Interviewer: What are the target and the starting binder?

Designer: The target is an Arm DNA-binding domain-containing protein from Pseudomonas, perhaps one domain of it, and the binder is an antibody Fv. Each chain is numbered sequentially from its first residue, with H: for the heavy chain and L: for the light chain.

Target sequence: MGTRMPLTALQVKNAAPRERDYGLADGGGLFLWIRAAGGKSWRFRFRLDAKQSHISLGTVDKVTLAQARGGCARFRRRLLRSYYQ

Starting binder: VH: DVQLQESGPSLVKPSQTLSLTCSVTGDSDDFFFWSWIRKFPGNRLEYMGYVIGGEFIYYNPSLKSRISITRDTSKNQYYLDLNSVTTEDTATYYCANVLIVYWGQGTLVTVSA VL: DIVLTQSPATLSVTPGNSVSLSCRASQSVSNYLHWYQQKSHESPRLLIKAASTRMSGIPSRFSGSGSGTDFTLSINSVETEDFGMYFCQQTYSRSRTFGGGTKLEIK

Co-folded model of the target and the binder:
């Protein structure tokens, strides 16, 4: 069975806190970040100046999976139009 | 396309705070990536700092404690505040996207008593 | 911080001749080294990214080479519009430092 699948809305809803903070990848740099204390947020990881960086796209209760993917796609288009790819 | 316009005072007295605004128009997707660069007399360029999405901020260590880069997302504006200026802060100030493909025209700020 | 040293500081050349501009980094920047041109009263223009990749619209007489600490911008058959300042910039570290520049002027 494949393990390289994007997240589903159900997986986002059902992701539960663990002992430590953890992330679930959706692809293209988009991650769902789950805090140990509770709370879930969307993060986008990218490379800038030979370093990985990230930004928050918002919390799950304010931003849907589809909206997070849209935000990530817009951010990627900007990176592709510039010399950082 | 994105257009960048610096605005603010052209003359600032020593010990005051230099405050500049970068106004961004055009494609809103480009508003996530802003930086400030300055060019001293004698053609030396200095990268002052950047902000990405309002959360990831880098300041040049040489300007640490004196510099602040902030934004107002409702106005598509980025701000530079440089505290306690001296005559050595006289320069042309540019806003640019972090990827340095789009530059403003630059604004000369003279620090003089 | 990573210091970039450009040499020579001034380079006088007769149009039609070829030149090489040097940029040396105080530590390795891999290929995260970029070249800009700035003419009088203009904002800088990115010529070469990532040591050797020429930007769209930049004439083929411009080329970049090198990696690590030693980088070269070459201009074959300099034209009159090429005179001005040339800067290298590293983006390997967040400081994103610029070199001191080379002025290319008519001999």

Every structure here, and every gain, loss or absence of change, is a computed estimate and not a measurement.

Interviewer: Begin with H:I52F, in the second heavy-chain loop, CDR-H2. What does this mutation do to the starting design?

Designer: The mutant is a poorer predicted binder, so the starting design remains the running best. The swap replaces a branched aliphatic side chain with a larger aromatic one. Neither version has a reliably placed interface, so there are no contacts to compare and no structural reason to offer.

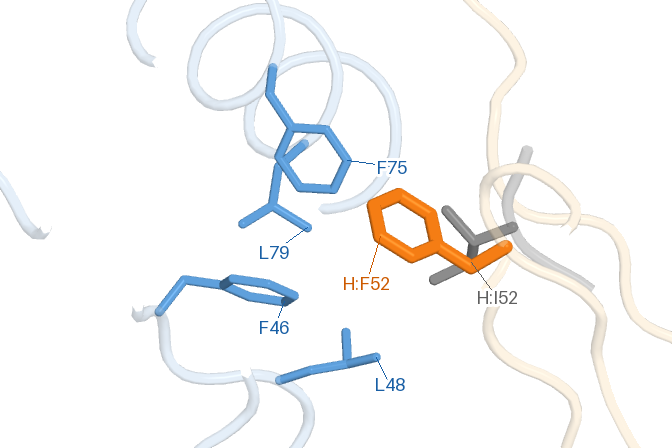
H:I52F, with the old side chain in gray from the old binder laid onto the new pose, the new one in orange, and target residues Phe46, Leu48, Phe75 and Leu79 in blue. Here and below, any dashes link polar atoms that lie close in one sampled model; the discussion ignores those that don't recur across predictions.

Interviewer: Next is H:E55Q, also in CDR-H2, made on the starting design. It removes a negative charge and keeps nearly the same size. How does it fare?

Designer: Predicted binding is stronger, and H:E55Q is carried forward. In the mutant, the side chain of H:Gln55 hydrogen-bonds to the backbone of the target's Ser56 and rests against that residue. The old H:Glu55 has no reliable placement, so a direct comparison isn't possible. A neutral, polar amide plausibly suits this exposed strand backbone.

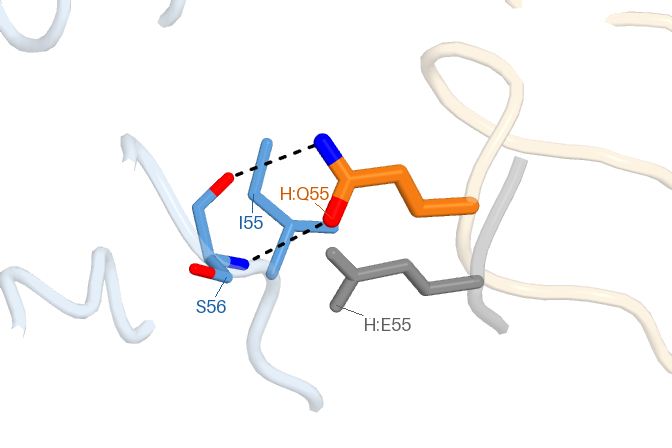
H:E55Q beside target residues Ile55 and Ser56.

Interviewer: Now three mutations go onto the running best together: H:D30S in CDR-H1, with H:I52F and H:F56V in CDR-H2. What is the outcome?

Designer: The mutant is predicted to stabilize the complex, and all three mutations join the running best. H:Asp30 gives up a salt bridge with the target's Arg81, and the serine only grazes Ser82. H:Ile52 touches Phe46 and Phe75, whereas H:Phe52 also reaches Phe44, Ile55 and Leu79. H:Phe56 has light contact with Ser53, His54 and Ile55, and H:Val56 has no steady contact.

The whole binder also shifts: H:Phe33 gains Tyr83 while L:Arg96 loses a salt bridge with Asp49. The broader greasy contact at position 52 may outweigh the lost charge pairs, but this mutant can't divide the credit among its three mutations.

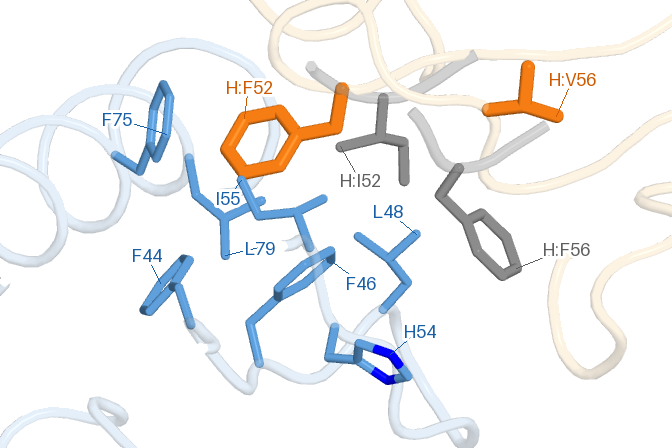
H:I52F and H:F56V, with target residues Phe44, Phe46, Leu48, His54, Ile55, Phe75 and Leu79.

Interviewer: The following mutant combines H:S30D, H:F52I, H:V56L and H:V101I, the last of these in CDR-H3. Where does it land?

Designer: Predicted affinity is lower, and the running best stands. H:Asp30 finds no steady partner, and H:Ile52 keeps Phe46, Ile55 and Phe75 but loses Phe44 and Leu79. H:Leu56 is as idle as the valine was, while H:Ile101 newly meets Ser82.

The pose moves again. H:Leu99 gains Ser82, and L:Tyr32 and L:Lys49 gain hydrogen bonds to the backbones of Asp49 and Tyr83. In exchange, H:Phe33 loses Leu48 and Tyr83, and H:Val98 loses Tyr83. The reduced hydrophobic contact is a plausible cause, though the four mutations can't be separated here.

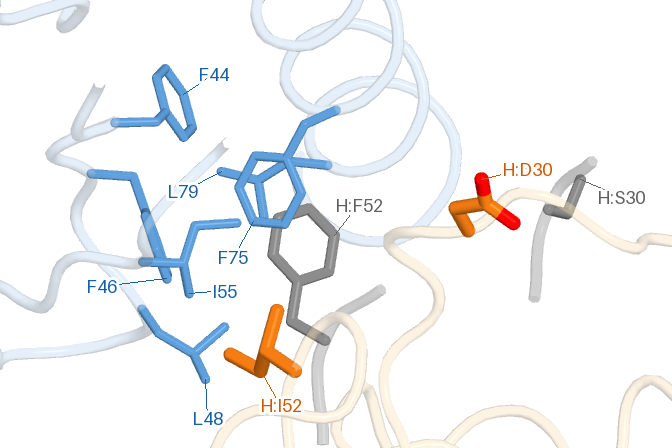
H:F52I and H:S30D, with target residues Phe44, Phe46, Leu48, Ile55, Phe75 and Leu79.

Interviewer: Turning to the light chain, L:Y32H sits in CDR-L1. What happens when this tyrosine becomes histidine?

Designer: Predicted binding is much weaker, so the mutation is dropped. L:Tyr32 lies against the target's Asp49 and Ala50. L:His32 stays on Asp49 and adds a hydrogen bond to it, but loses Ala50. Elsewhere, L:Arg96 lets go of Tyr83 entirely.

Some contacts even improve: H:Asp27 pairs with Arg81, H:Asp29 with Arg77, and H:Tyr50 meets Leu48. The smaller, more polar ring may serve Ala50 less well, but the contacts don't fully explain so large a drop.

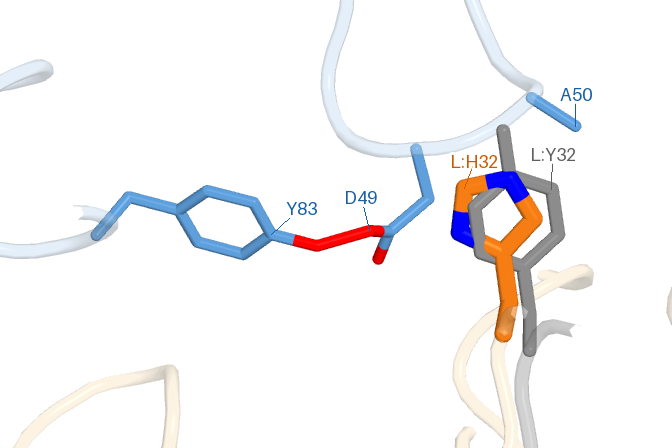
L:Y32H, with target residues Asp49, Ala50 and Tyr83.

Interviewer: H:V98Y puts a large aromatic residue in CDR-H3, where a small aliphatic one touches the target's Tyr83. Does the running best change?

Designer: It doesn't, because the tyrosine makes a poorer predicted binder. On its own account H:Tyr98 does more than the valine: it keeps Tyr83, adds Leu48 and hydrogen-bonds to Asp49. Around it, though, H:Phe33 and L:Arg96 both lose their contacts with Tyr83, even as L:Arg96 forms a salt bridge with Asp49. The likely reason is size, with the bulky ring displacing neighbors that share Tyr83.

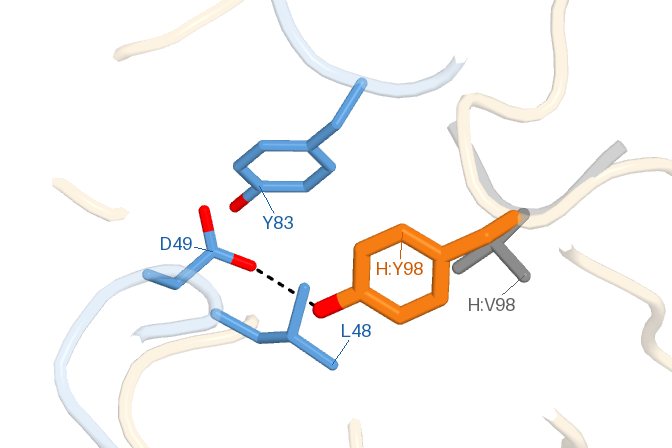
H:V98Y, with target residues Leu48, Asp49 and Tyr83.

Interviewer: H:F32Y, in CDR-H1, adds just a hydroxyl group to a ring. What does that do?

Designer: Predicted affinity is essentially unchanged, and the running best keeps its phenylalanine. Both side chains lie against the target's Phe75 and Arg78. The hydroxyl picks up no new partner, which fits the neutral result.

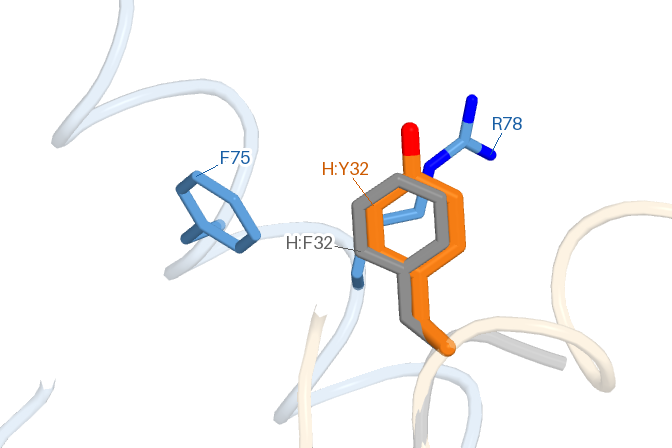
H:F32Y, with target residues Phe75 and Arg78.

Interviewer: One position along, H:F33L trades an aromatic ring for a smaller aliphatic side chain. How does the prediction respond?

Designer: This mutant is a better predicted binder, and H:F33L is carried forward. H:Phe33 touches Leu48, Leu79 and Tyr83, while H:Leu33 holds only Tyr83. Meanwhile H:Tyr50 gains contact with Leu48. Perhaps the smaller residue leaves room for that tyrosine, since the direct contacts of position 33 alone would suggest a loss.

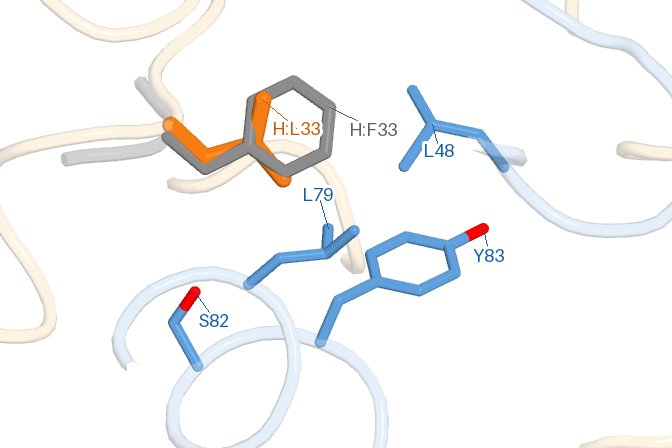
H:F33L, with target residues Leu48, Leu79, Ser82 and Tyr83.

Interviewer: Another triple mutant carries H:D29Y in CDR-H1, H:F52L in CDR-H2 and L:Y92N in CDR-L3. What is its fate?

Designer: It is predicted to destabilize the complex severely, and nothing is kept. In the running best, H:Asp29 forms salt bridges with the target's Arg77, Arg78 and Arg81. H:Phe52 covers Phe44, Phe46, Ile55, Phe75 and Leu79, and L:Tyr92 touches Ala50.

The mutant has no trustworthy placement, so its new contacts can't be read. Losing negative charge beside three arginines is a reasonable suspect, but the three mutations remain tangled.

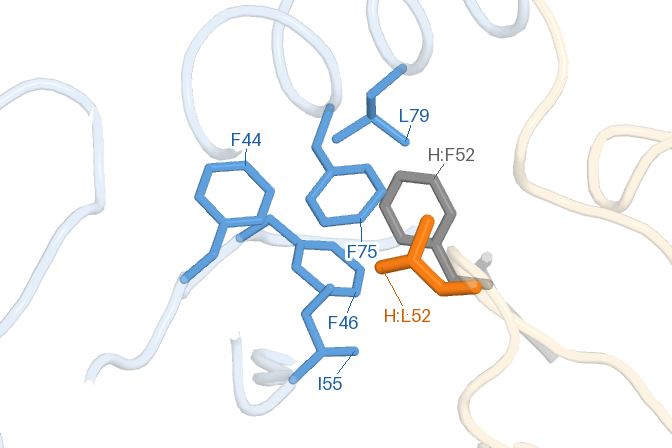
H:F52L from the triple mutant with H:D29Y and L:Y92N, with target residues Phe44, Phe46, Ile55, Phe75 and Leu79.

Interviewer: Then H:F52L is tried alone on the running best. What does it show?

Designer: Alone, it still gives weaker predicted binding, though the fall is smaller than for the triple mutant. The running best is unchanged. H:Leu52 keeps Phe46 and Ile55 but loses Phe44, Phe75 and Leu79. This patch is rich in aromatic and aliphatic residues, and the smaller, non-aromatic side chain probably covers too little of it.

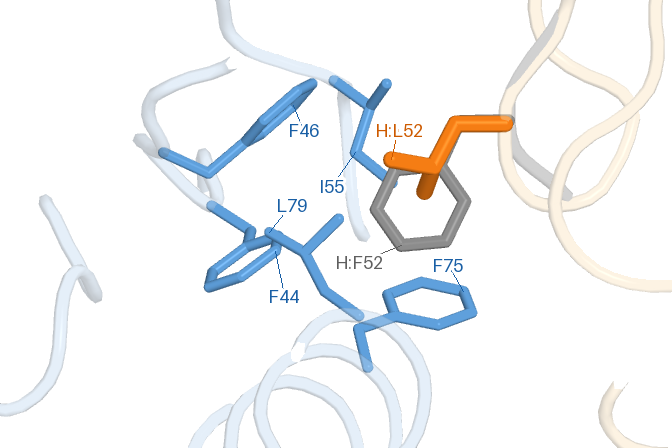
H:F52L as a single mutation, with target residues Phe44, Phe46, Ile55, Phe75 and Leu79.

Interviewer: H:F32D returns to CDR-H1 and replaces a greasy ring with a negative charge. What is the effect?

Designer: There is no meaningful change in predicted affinity, so the running best stays as it is. H:Asp32 gives up Phe75 but stays against Arg78 and forms a salt bridge with it. H:Asp29, in turn, loses its salt bridge with Arg81. One charge pair gained against one lost, plus the missing ring contact, may roughly balance.

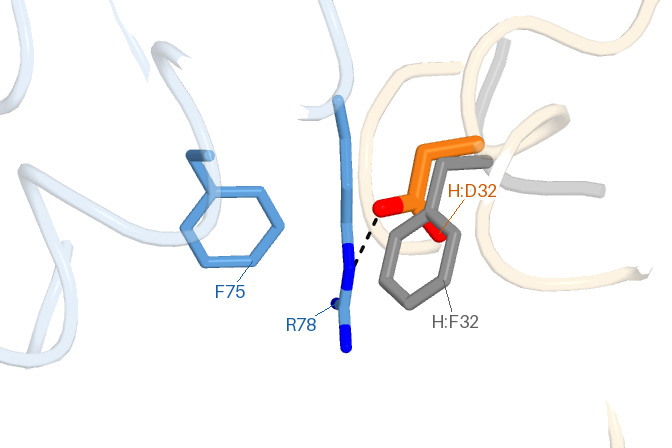
H:F32D, with target residues Phe75 and Arg78.

Interviewer: The next mutant changes four residues: H:F52L, H:L99E in CDR-H3, L:K49F in the light-chain framework and L:S93A in CDR-L3. Does it hold together?

Designer: Its predicted binding is far weaker, and the running best survives. Beforehand, H:Phe52 covers its hydrophobic patch and H:Leu99 sits on Tyr83. L:Ser93 only brushes Lys51, and L:Lys49 has no steady contact. The mutant's placement is unreliable, so what replaces these contacts is unknown. H:F52L is already unfavorable alone, but the share of the other three can't be assigned.

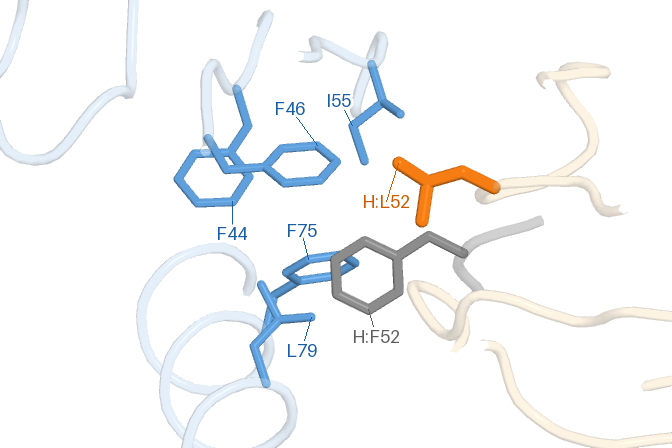
H:F52L from the mutant that also carries H:L99E, L:K49F and L:S93A, with target residues Phe44, Phe46, Ile55, Phe75 and Leu79.

Interviewer: Three aromatic replacements come next: H:D29Y in CDR-H1, H:Y50W in CDR-H2 and H:L99Y in CDR-H3. How does this mutant compare?

Designer: It is a poorer predicted binder than the running best, which therefore remains in place. H:Tyr29 lies on Arg78 and Arg81, and its backbone hydrogen-bonds to Ser82, but the salt bridges with Arg77, Arg78 and Arg81 vanish. H:Trp50 still meets Leu48 and H:Tyr99 still meets Tyr83. On Lys51, L:Tyr92 arrives as L:Arg94 departs. The lost charge pairing is the clearest deficit, although the other two mutations may contribute.

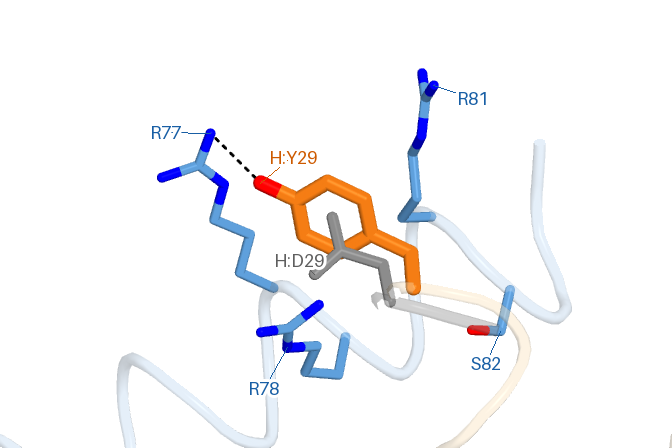
H:D29Y, with target residues Arg77, Arg78, Arg81 and Ser82.

Interviewer: H:S30D and H:F52I now appear with two CDR-L3 mutations, L:T91V and L:R94G. What is predicted?

Designer: Predicted affinity is far lower, and all four mutations are set aside. H:Asp30 has no steady contact, and H:Ile52 loses Phe44 and Leu79. L:Val91 touches Asp49 but can't keep the threonine's hydrogen bond. L:Gly94 merely grazes Lys51, where the arginine also hydrogen-bonds to Ser53 and to the backbone of Gln52.

The pose shifts, costing H:Asp29 its Arg81 salt bridge, H:Phe32 its Phe75 contact and H:Leu33 its Tyr83 contact. Gains by H:Phe31 on Phe75, H:Leu99 on Ser82 and L:Arg96 with Asp49 don't compensate. Lost polar contacts in CDR-L3 may matter, but the blame can't be split.

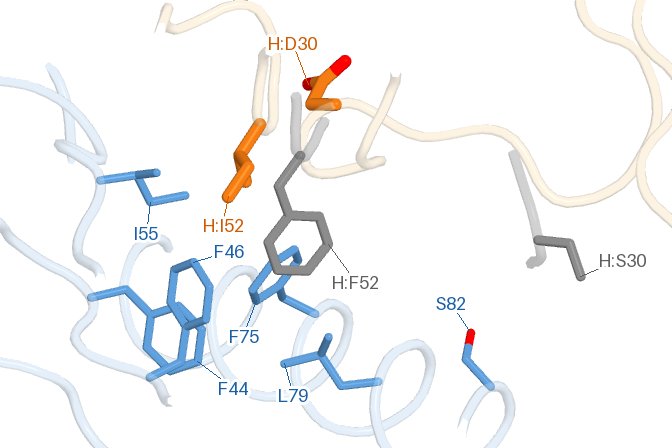
H:F52I and H:S30D, with target residues Phe44, Phe46, Ile55, Phe75, Leu79 and Ser82.

Interviewer: Another four-part mutant has H:D29N, H:Y50T, L:K49H and L:T91N. What becomes of it?

Designer: It is predicted to destabilize the complex strongly, so the running best is untouched. H:Asn29 loses every salt bridge to the arginines and keeps only a hydrogen bond from its backbone to Arg78. H:Thr50 loses Leu48. L:His49 gains Tyr84, and L:Asn91 preserves the hydrogen bond to Asp49.

Elsewhere, H:Leu33 leaves Tyr83, H:Ile57 leaves Phe46 and L:Arg94 leaves Lys51, while H:Ser30 meets Arg81 and the backbone of H:Phe32 hydrogen-bonds to Ser82. Removing the charge at position 29 is a likely contributor, not a proven one.

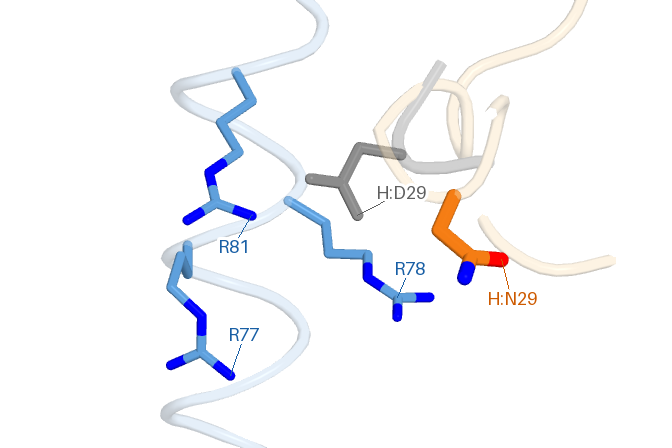
H:D29N, with target residues Arg77, Arg78 and Arg81.

Interviewer: What about H:F31V and H:W34L in CDR-H1, H:I57L in CDR-H2 and H:L99A in CDR-H3, all made together?

Designer: Predicted binding is stronger, and all four mutations enter the running best. The direct changes are small. H:Val31 brushes Ser82 where the phenylalanine has no steady contact, and position 34 touches nothing steadily either way. H:Leu57 stays on Phe46, and H:Ala99 stays on Tyr83.

H:Leu33 gains Leu48 while H:Tyr50 loses it, and L:Arg94 loses its hydrogen bond to Ser53. These contacts don't clearly explain the gain, and no single mutation earns the credit.

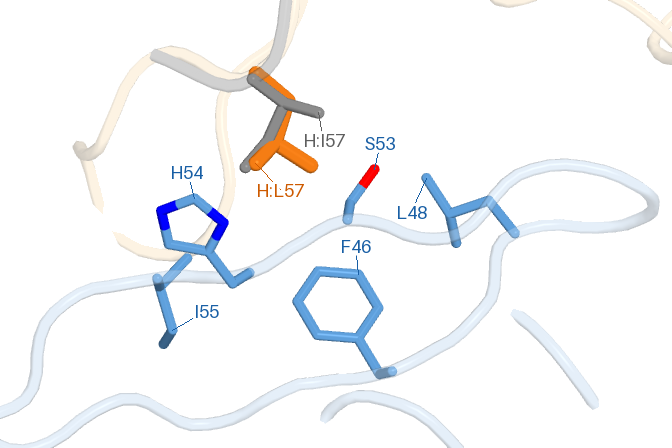
H:I57L, with target residues Phe46, Leu48, Ser53, His54 and Ile55.

Interviewer: And H:F52I, as a single mutation on this updated running best?

Designer: It lowers predicted affinity, so H:Phe52 stays. The isoleucine holds Phe46 and Phe75 but gives up Phe44, Ile55 and Leu79. H:Leu33 gains Leu79, and the backbones of H:Ser30 and H:Leu33 both gain hydrogen bonds to Ser82, yet L:Arg96 no longer rests on Tyr83. As with leucine, the smaller side chain probably covers the hydrophobic patch less fully.

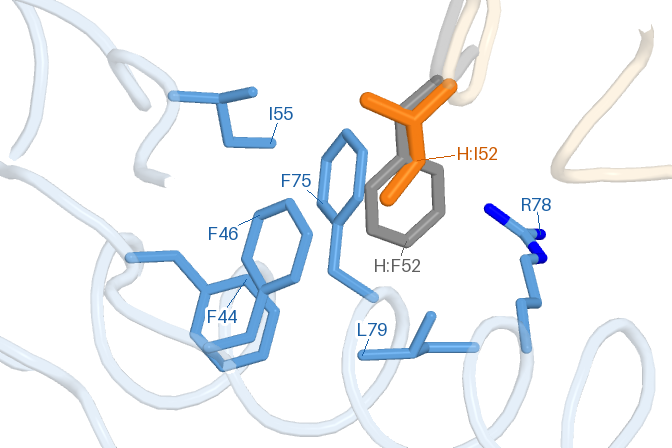
H:F52I, with target residues Phe44, Phe46, Ile55, Phe75, Arg78 and Leu79.

Interviewer: Which design finishes as the overall best?

Designer: It is the one carrying H:D30S, H:F31V, H:F33L, H:W34L, H:I52F, H:E55Q, H:F56V, H:I57L and H:L99A. It is a far better predicted binder than the start, and its modelled interface is confident.

Final binder: VH: DVQLQESGPSLVKPSQTLSLTCSVTGDSDSVFLLSWIRKFPGNRLEYMGYVFGGQVLYYNPSLKSRISITRDTSKNQYYLDLNSVTTEDTATYYCANVAIVYWGQGTLVTVSA VL: DIVLTQSPATLSVTPGNSVSLSCRASQSVSNYLHWYQQKSHESPRLLIKAASTRMSGIPSRFSGSGSGTDFTLSINSVETEDFGMYFCQQTYSRSRTFGGGTKLEIK

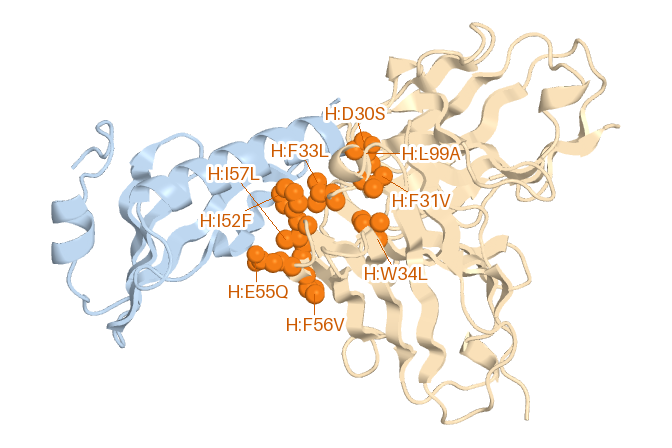
The whole final complex, with the target in pale blue, the binder in pale orange, and the side chains that differ from the start as orange spheres.

Interviewer: What, then, does this target want from a binder?

Designer: The predictions favor a large aromatic side chain at H:52, over the patch formed by Phe44, Phe46, Ile55, Phe75 and Leu79. Leucine and isoleucine each weaken predicted binding there when tested alone. Context matters, however, because the same phenylalanine looks unfavorable in the original design.

Beside Arg78 and Arg81, negative charge appears valuable. H:Asp29 pairs with both and H:Asp27 with Arg81. Every mutant that replaces H:Asp29 is weaker, though always with other mutations present. H:32 is forgiving: phenylalanine, tyrosine and aspartate perform alike.

Around Tyr83, moderate size seems best. Leucine beats phenylalanine at H:33, and valine beats tyrosine at H:98. H:Ala99 also fits, but it arrives in a group, so its own value is unsettled. At H:55, neutral glutamine is preferred to glutamate and reaches the backbone of Ser56.

On the light chain, L:Tyr32 should stay, since histidine costs a great deal. L:Thr91 hydrogen-bonds to Asp49, L:Arg94 engages Lys51 and the backbone of Gln52, and L:Arg96 engages Tyr83. Keeping these polar contacts is prudent, but positions 91 and 94 change only within groups, and 96 is never tested. The things to avoid are a smaller side chain at H:52, a bulky ring at H:98 and, more tentatively, the loss of negative charge at H:29.